# Mutating a minibinder against a TfoX N-terminal domain-containing protein

The target is a TfoX N-terminal domain-containing protein from Bacteroidota.

Target sequence: MTEQESLFNSIGEKLGEKSQMFGKPCYKVNKKAFACFFQNAMVFKLTDEAHKKALSLDGSQLFDPSGKGRAMKEWVQVPFDYKEQWKGFAEKALEYVGDR

Starting binder sequence: YEELINEAMDLADTIENPEAREDARTYVEEMVKDFFEDVEGVTDEDLIYRELKELIRFIKPFIREYIRRLRAAANN

Co-folded model of the target and the binder:
């Protein structure tokens, strides 16, 4: 298991239930995904200031699960370069999705 | 527009696993929501319909590929 995926799991295991979304590893709260692992990066469902902050990071991008240019606007893919911020974003994603 | 959206939803509804089915339905819902936010303020209804049709034509192959992967996983 890569360092990237190990960190993803160490964060997600403390916050939600491990599952899959579109064949990718993810974590869910109340059966709703709030984070997933894609292209060796962690992806978060975010809103408001957390969304703006995550997307402002150099190399972050909106999540495009098909790879064909139509991204999901609430999901932000944050590269491993910002691994120190992954836990914070995961907690914000959990809060957003869990309050729904 | 509901008829076009239902083409994608009907495809998602063919998924047997309830959690996977809901994931696919949520994908359609979020993509359609994002679309209608993008066209907010546009008054040309024929243009909106045509662009929605293109979105649905994009979504359906994605869901079909997901269905193929689910079936492959179930056989292993």
């Amino acid at each position: 298991m890569t360092e990237q995926e190990s960190l993803f799991n160490s964060i997600g295991e403390k916050l939600g239930e491990k599952s899959q979304m579109f064949g990718k590893p993810c974590y869910k709260v109340n059966k709703k995904a709030f984070a997933c692992f894609f292209q060796n990066a962690m992806v978060f469902k975010l809103t408001d200031e957390a969304h703006k902050k995550a997307l402002s990071l150099d190399g972050s991008q909106l999540f495009d699960p098909s790879g064909k240019g139509r991204a999901m606007k609430e999901w932000v893919q944050v590269p491993f370069d910002y691994k120190e911020q992954w836990k914070g974003f995961a907690e914000k994603a959990l809060e957003y999705v869990g309050d729904r | 527009y509901e008829e076009l959206i239902n083409e994608a939803m009907d495809l998602a509804d063919t998924i047997e696993n309830p959690e996977a089915r809901e994931d696919a339905r949520t994908y359609v819902e979020e993509m359609v929501k994002d679309f209608f936010e993008d066209v907010e303020g546009v008054t040309d209804e024929d243009l909106i319909y045509r662009e929605l049709k293109e979105l649905i034509r994009f979504i359906k192959p994605f869901i079909r590929e997901y269905i193929r992967r689910l079936r492959a996983a179930a056989n292993n």

All structures and binding outcomes here are computed, and none has been measured.

## Helices 2 and 3 against the target's loops

The F62Y variant, set against the running best (here the starting design), is predicted to be a weaker binder. Binder F62, on helix 3, rests against target F22, P65 and S66, and tyrosine keeps the same partners. The contacts do not explain the loss, although the added hydroxyl may be costly to bury.

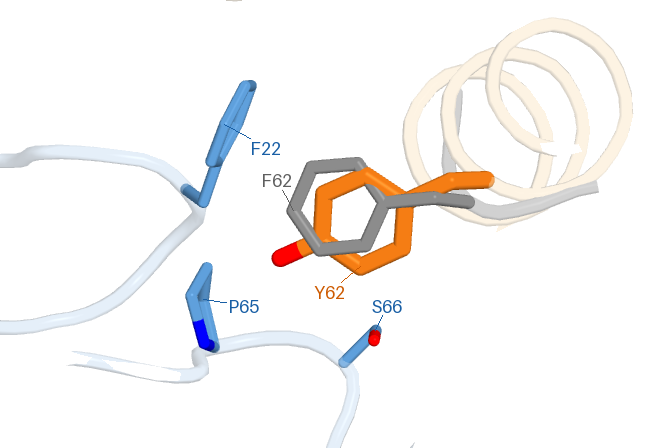
F62Y with target F22, P65 and S66, showing the old side chain in gray, the new one in orange and target residues in blue. These views use one predicted model apiece and draw its polar contacts as dashes; some don't hold up in repeat predictions, and the text doesn't count them.

D34E is expected to weaken binding. Binder D34, on helix 2, lies against target K73 and hydrogen bonds to its backbone. Glutamate does the same, and binder D23 even gains a contact with target F22. The cause is therefore unclear, though a longer side chain may be harder to hold in place.

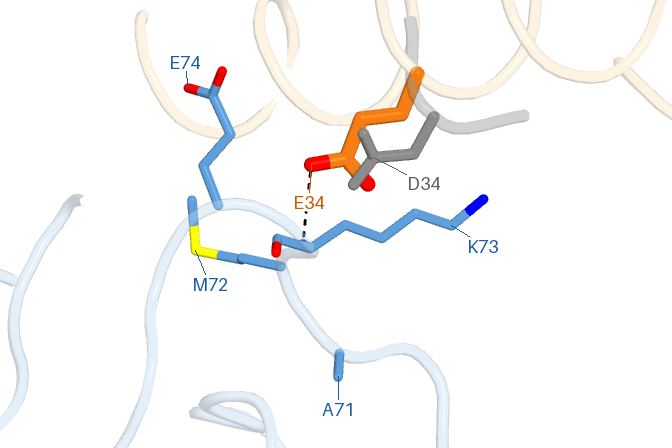
D34E with target A71, M72, K73 and E74.

Y27I+L55V seems to diminish predicted affinity greatly. Binder Y27, on helix 2, sits against target F22 and M72, while binder L55, on helix 3, meets target R70. The variant has no reliable placement on the target. Both replacements are smaller and branch close to the backbone, which could loosen packing, but their effects cannot be separated.

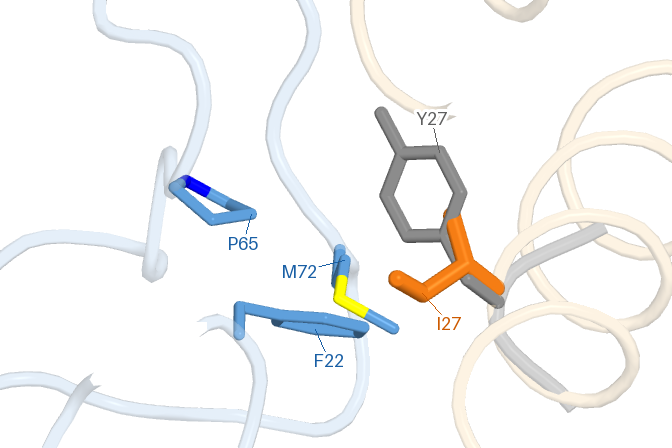
Y27I overlaid on the earlier design's pose, with target F22, P65 and M72.

Applied to this binder, Y27I+Y66M is predicted to be highly detrimental to binding. Binder Y66, on helix 3, shares target F22 with binder Y27, so the pair removes two aromatic neighbors of that ring. No dependable complex emerges. Y27I is common to this loss and the previous one, which casts suspicion on it without isolating it.

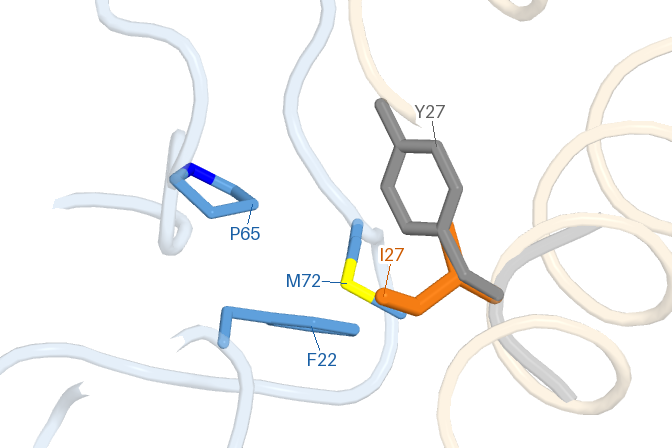
Y27I from this variant, superimposed on the earlier pose beside target F22, P65 and M72.

With D23I+Y27F applied, predicted binding is sharply reduced. Isoleucine cannot form the salt bridge from binder D23, on helix 2, to target K28, while phenylalanine keeps the ring of binder Y27 but lacks its hydroxyl. The binding mode becomes uncertain, and either missing polar group could be responsible.

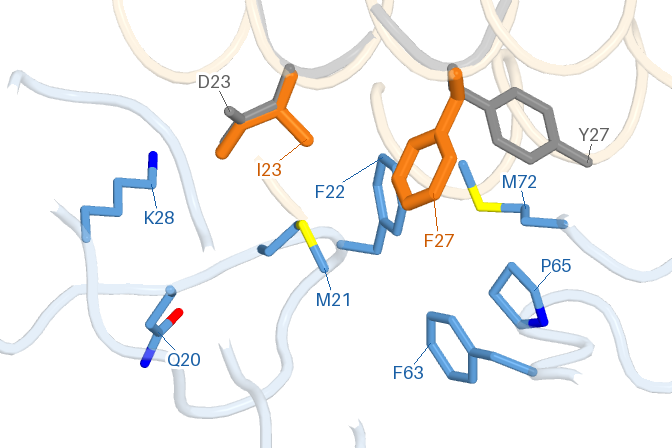
D23I+Y27F overlaid on the earlier pose, with target residues including M21, F22, K28 and M72.

The F62R variant, set against the running best, is modelled as a far weaker binder. A flexible, charged side chain replaces the ring against target F22, P65 and S66, and the binder can no longer be placed with confidence. Together with F62Y, this suggests that the patch prefers a wholly nonpolar partner.

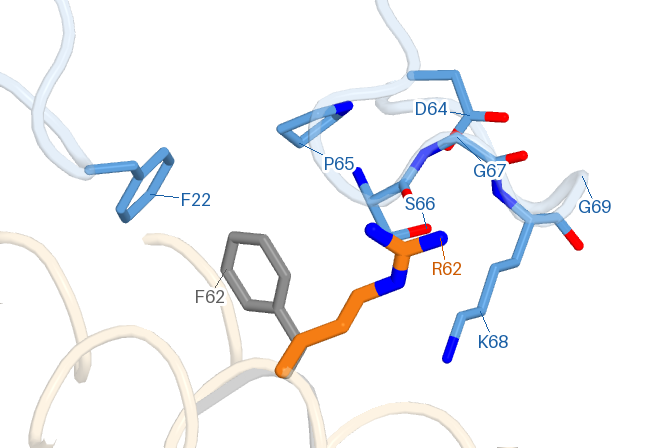
F62R superimposed on the earlier pose, with target residues including F22, P65, S66 and K68.

E30I is expected to weaken binding severely. Binder E30, on helix 2, forms a salt bridge with target K45, hydrogen bonds to target W75 and touches target M72. Isoleucine can make neither polar interaction, and no clear bound arrangement remains. Those interactions apparently outweigh any repulsion between the glutamate and nearby target E74.

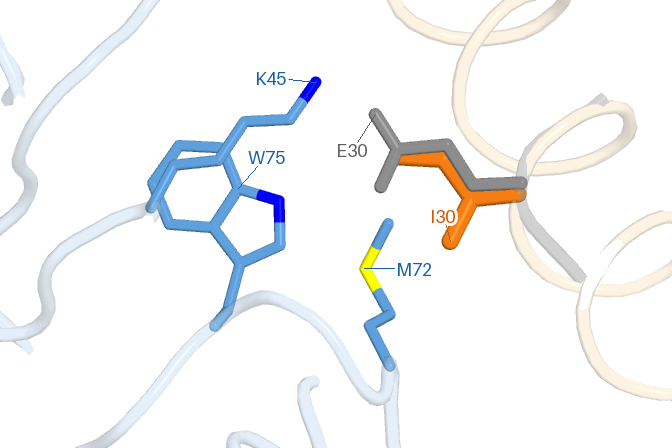
E30I overlaid on the earlier pose, with target K45, M72 and W75.

## Contacts with the target's lysines and arginine

F58G seems to diminish computed affinity drastically. The ring of binder F58, on helix 3, lies against target K68 and R70, whose long, positively charged side chains suit an aromatic face. With glycine, the complex is poorly defined, plausibly because that surface is gone and the helix is less stable.

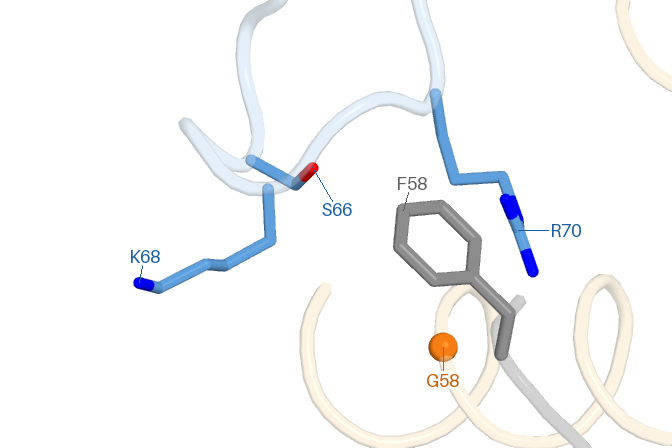
F58G with target S66, K68 and R70.

Applied to this binder, E19W+M31Q is predicted to be very harmful to binding. On helix 2, binder E19 hydrogen bonds to target S19 and pairs with target K28, while binder M31 leans on target R70. The variant trades a charge for bulk at one site and a nonpolar side chain for an amide at the other. It docks unreliably, and neither mutation can be singled out.

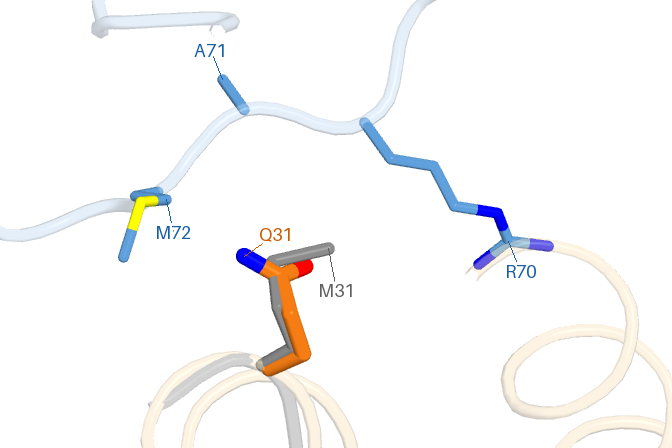
M31Q superimposed on the earlier pose, with target R70, A71 and M72.

With D38L applied, binding is predicted to be reduced. Binder D38, on helix 2, forms a salt bridge with target K73, whereas leucine makes no lasting contact with the target. Losing the charge pair is the likely cost.

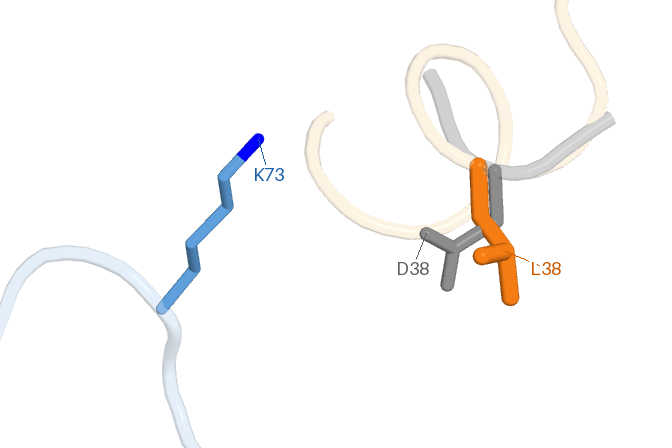
D38L with target K73.

The E19D variant, set against the running best, is predicted to be a roughly equivalent binder. The shorter aspartate loses both the hydrogen bond to target S19 and the salt bridge to target K28. These contacts appear dispensable, perhaps because binder D23 also pairs with that lysine. The mutation is not kept.

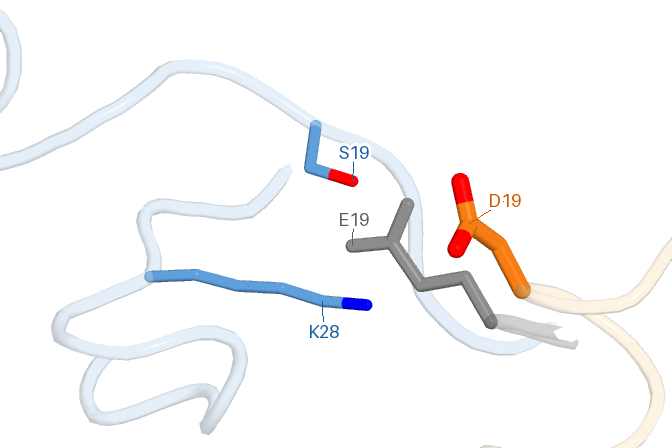
E19D with target S19 and K28.

## In and around the middle of helix 2

Y27F+M31Q is expected to weaken binding greatly. The mutations alter the binder's ring against target F22 and M72 and its methionine against target R70, leaving no trustworthy bound structure. Each has appeared in another strongly unfavorable pair, but neither is tested alone. The starting design remains the running best.

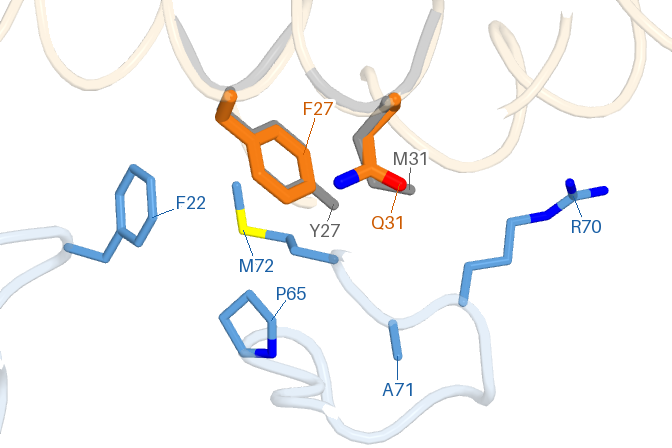
Y27F+M31Q overlaid on the earlier pose, with target F22, P65, R70, A71 and M72.

T26I+P61S seems to enhance predicted affinity, and the variant becomes the running best. Neither binder position 26, on helix 2, nor 61, on helix 3, touches the target consistently before or after, so their contacts do not explain the gain. Removing a proline may regularize helix 3, and isoleucine may improve the binder's internal packing, but the credit belongs to the pair.

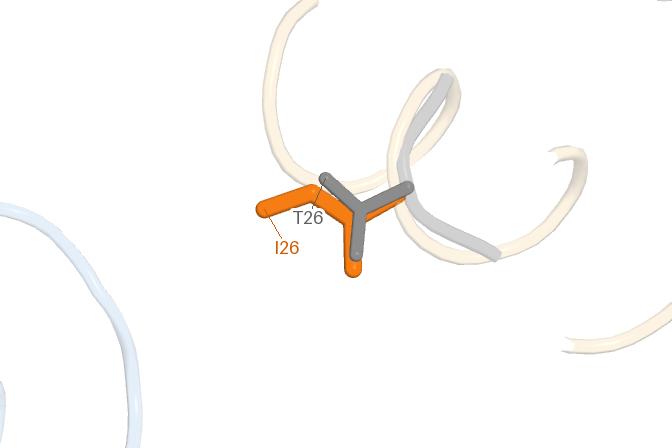
T26I, with no target residue near enough to be drawn.

Applied to this new running best, Y27L is predicted to be detrimental to binding. Leucine still reaches target F22 and M72, although a contact that binder M31 makes with target M72 in the running best disappears. A smaller aliphatic side chain probably covers this nonpolar patch less well than the broad tyrosine ring.

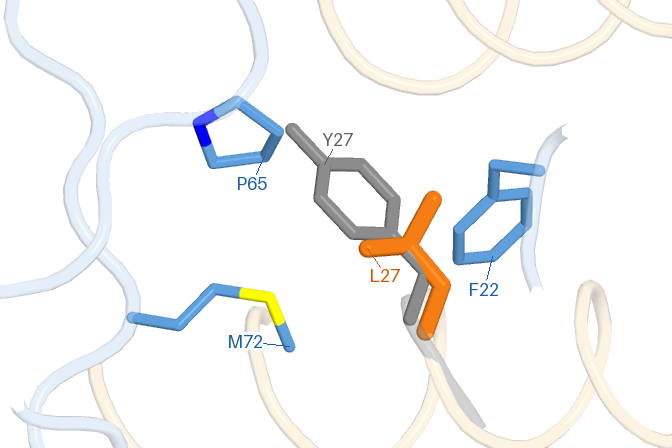
Y27L with target F22, P65 and M72.

With E30L applied, modelled binding is greatly reduced. Like isoleucine, leucine cannot pair with target K45 or hydrogen bond to target W75, and the binder's placement again becomes uncertain. Since leucine suits a helix well, the shared result points to the missing carboxylate more than to a disturbed backbone.

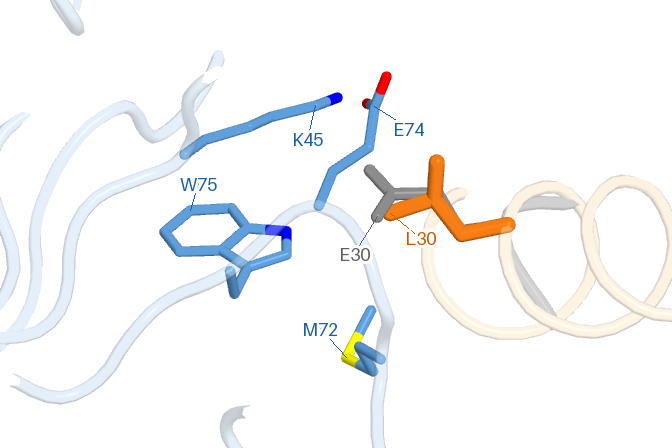
E30L superimposed on the earlier pose, with target K45, M72, E74 and W75.

The Y27R+E54D variant, set against the running best, is predicted to be a much weaker binder. It puts a charge where tyrosine meets target F22 and M72, and shortens binder E54, on helix 3, which only grazes target R70. No convincing complex results. Y27R is the likelier cause, though this pair cannot establish that.

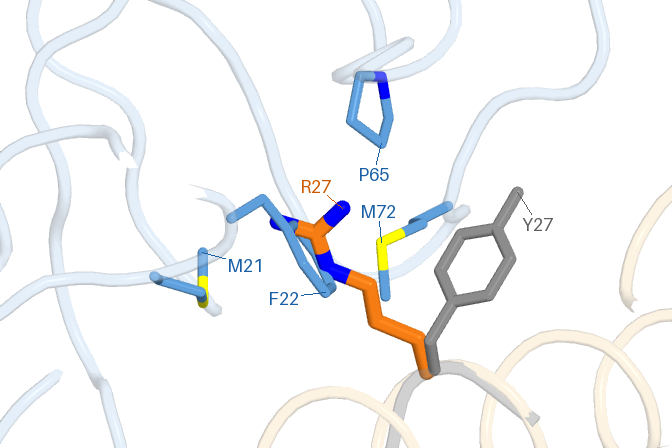
Y27R overlaid on the earlier pose, with target M21, F22, P65 and M72.

K33R is expected to improve binding, and it joins T26I+P61S in the running best. Binder K33, on helix 2, forms a salt bridge with target E74. Arginine keeps that bridge and also lies against the glutamate, so its broad guanidinium group may give a closer fit. The contact between binder M31 and target M72 is lost here too, making it a doubtful explanation for the Y27L result.

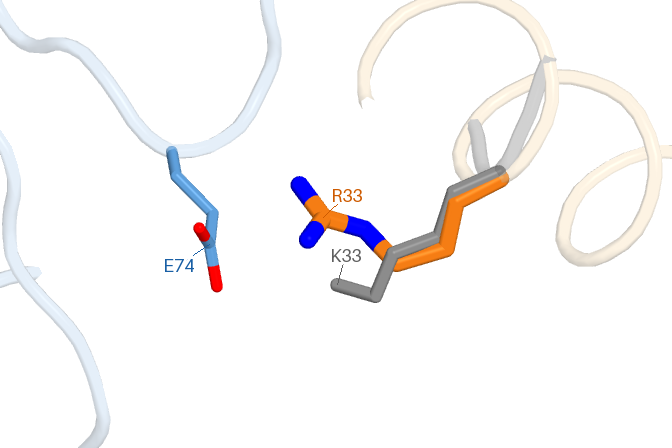
K33R with target E74.

## The binder's N-terminus and the patch at target F22 and M72

Y1P seems to enhance computed affinity, and it is carried forward. Binder position 1 lies in a loop, where neither residue makes persistent contact with the target, so the interface offers no explanation. Proline is often comfortable just ahead of a helix, and any benefit may act through the binder's own fold.

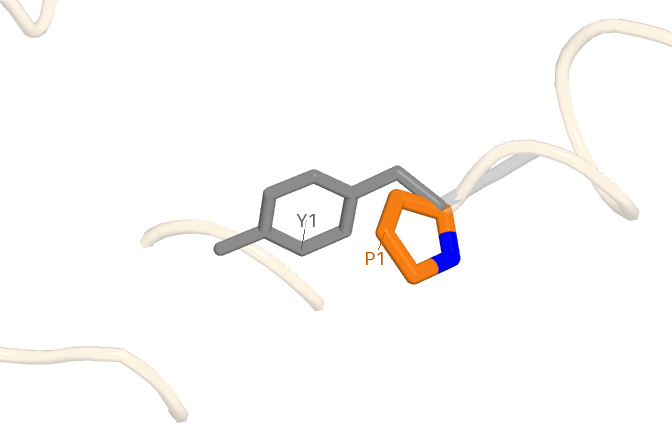
Y1P, with no target residue close enough to show.

Applied to this binder, Y27R is predicted to be strongly detrimental to binding, and it is not kept. Replacing the ring against target F22 and M72 with arginine is enough to leave the complex unresolved, without E54D. Leucine retains both contacts at a smaller cost, which suggests that this patch needs a nonpolar surface and accommodates a positive charge poorly.

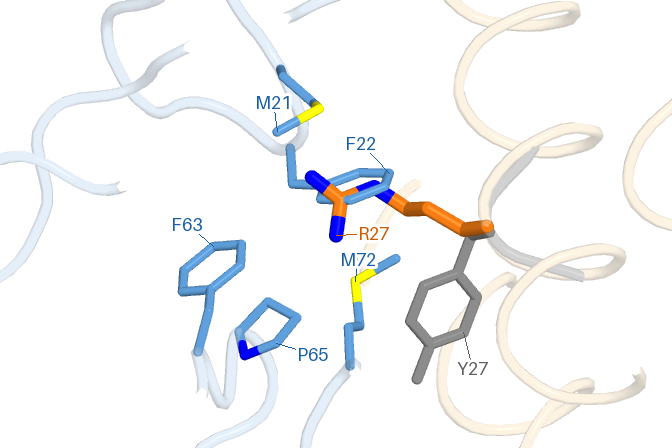
Y27R superimposed on the earlier pose, with target M21, F22, F63, P65 and M72.

## The whole interface

The best design overall carries Y1P+T26I+K33R+P61S. It is predicted to bind far better than the starting design, and its interface is modelled with confidence.

Final binder sequence: PEELINEAMDLADTIENPEAREDARIYVEEMVRDFFEDVEGVTDEDLIYRELKELIRFIKSFIREYIRRLRAAANN

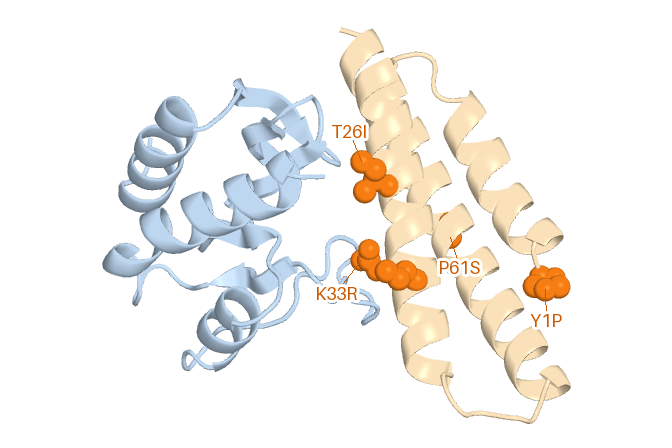
The final complex, with the target in pale blue, the binder in pale orange and side chains that differ from the start as orange spheres.

The predictions favor a binder that lays aromatic rings against the target's loops: tyrosine at binder position 27 for target F22 and M72, phenylalanine at 62 for target F22, P65 and S66, and phenylalanine at 58 for target K68 and R70. Binder D23, M31, L55 and Y66 also touch the target, but they are mutated only in pairs, so their individual importance is unknown.

Along helix 2, the predictions favor matched polar groups: glutamate at binder position 30 for target K45 and W75, aspartate at 34 and 38 for target K73, and arginine over lysine at 33 for target E74. Binder position 19 accepts either acidic residue. Away from direct contact, Y1P and the T26I+P61S pair are favored, possibly through the binder's fold.

The single mutations with the largest predicted costs, and so the ones most worth avoiding, are arginine at binder position 27 or 62, an aliphatic residue at 30 and glycine at 58. Even the conservative F62Y and D34E, which keep their target partners, are predicted to weaken binding.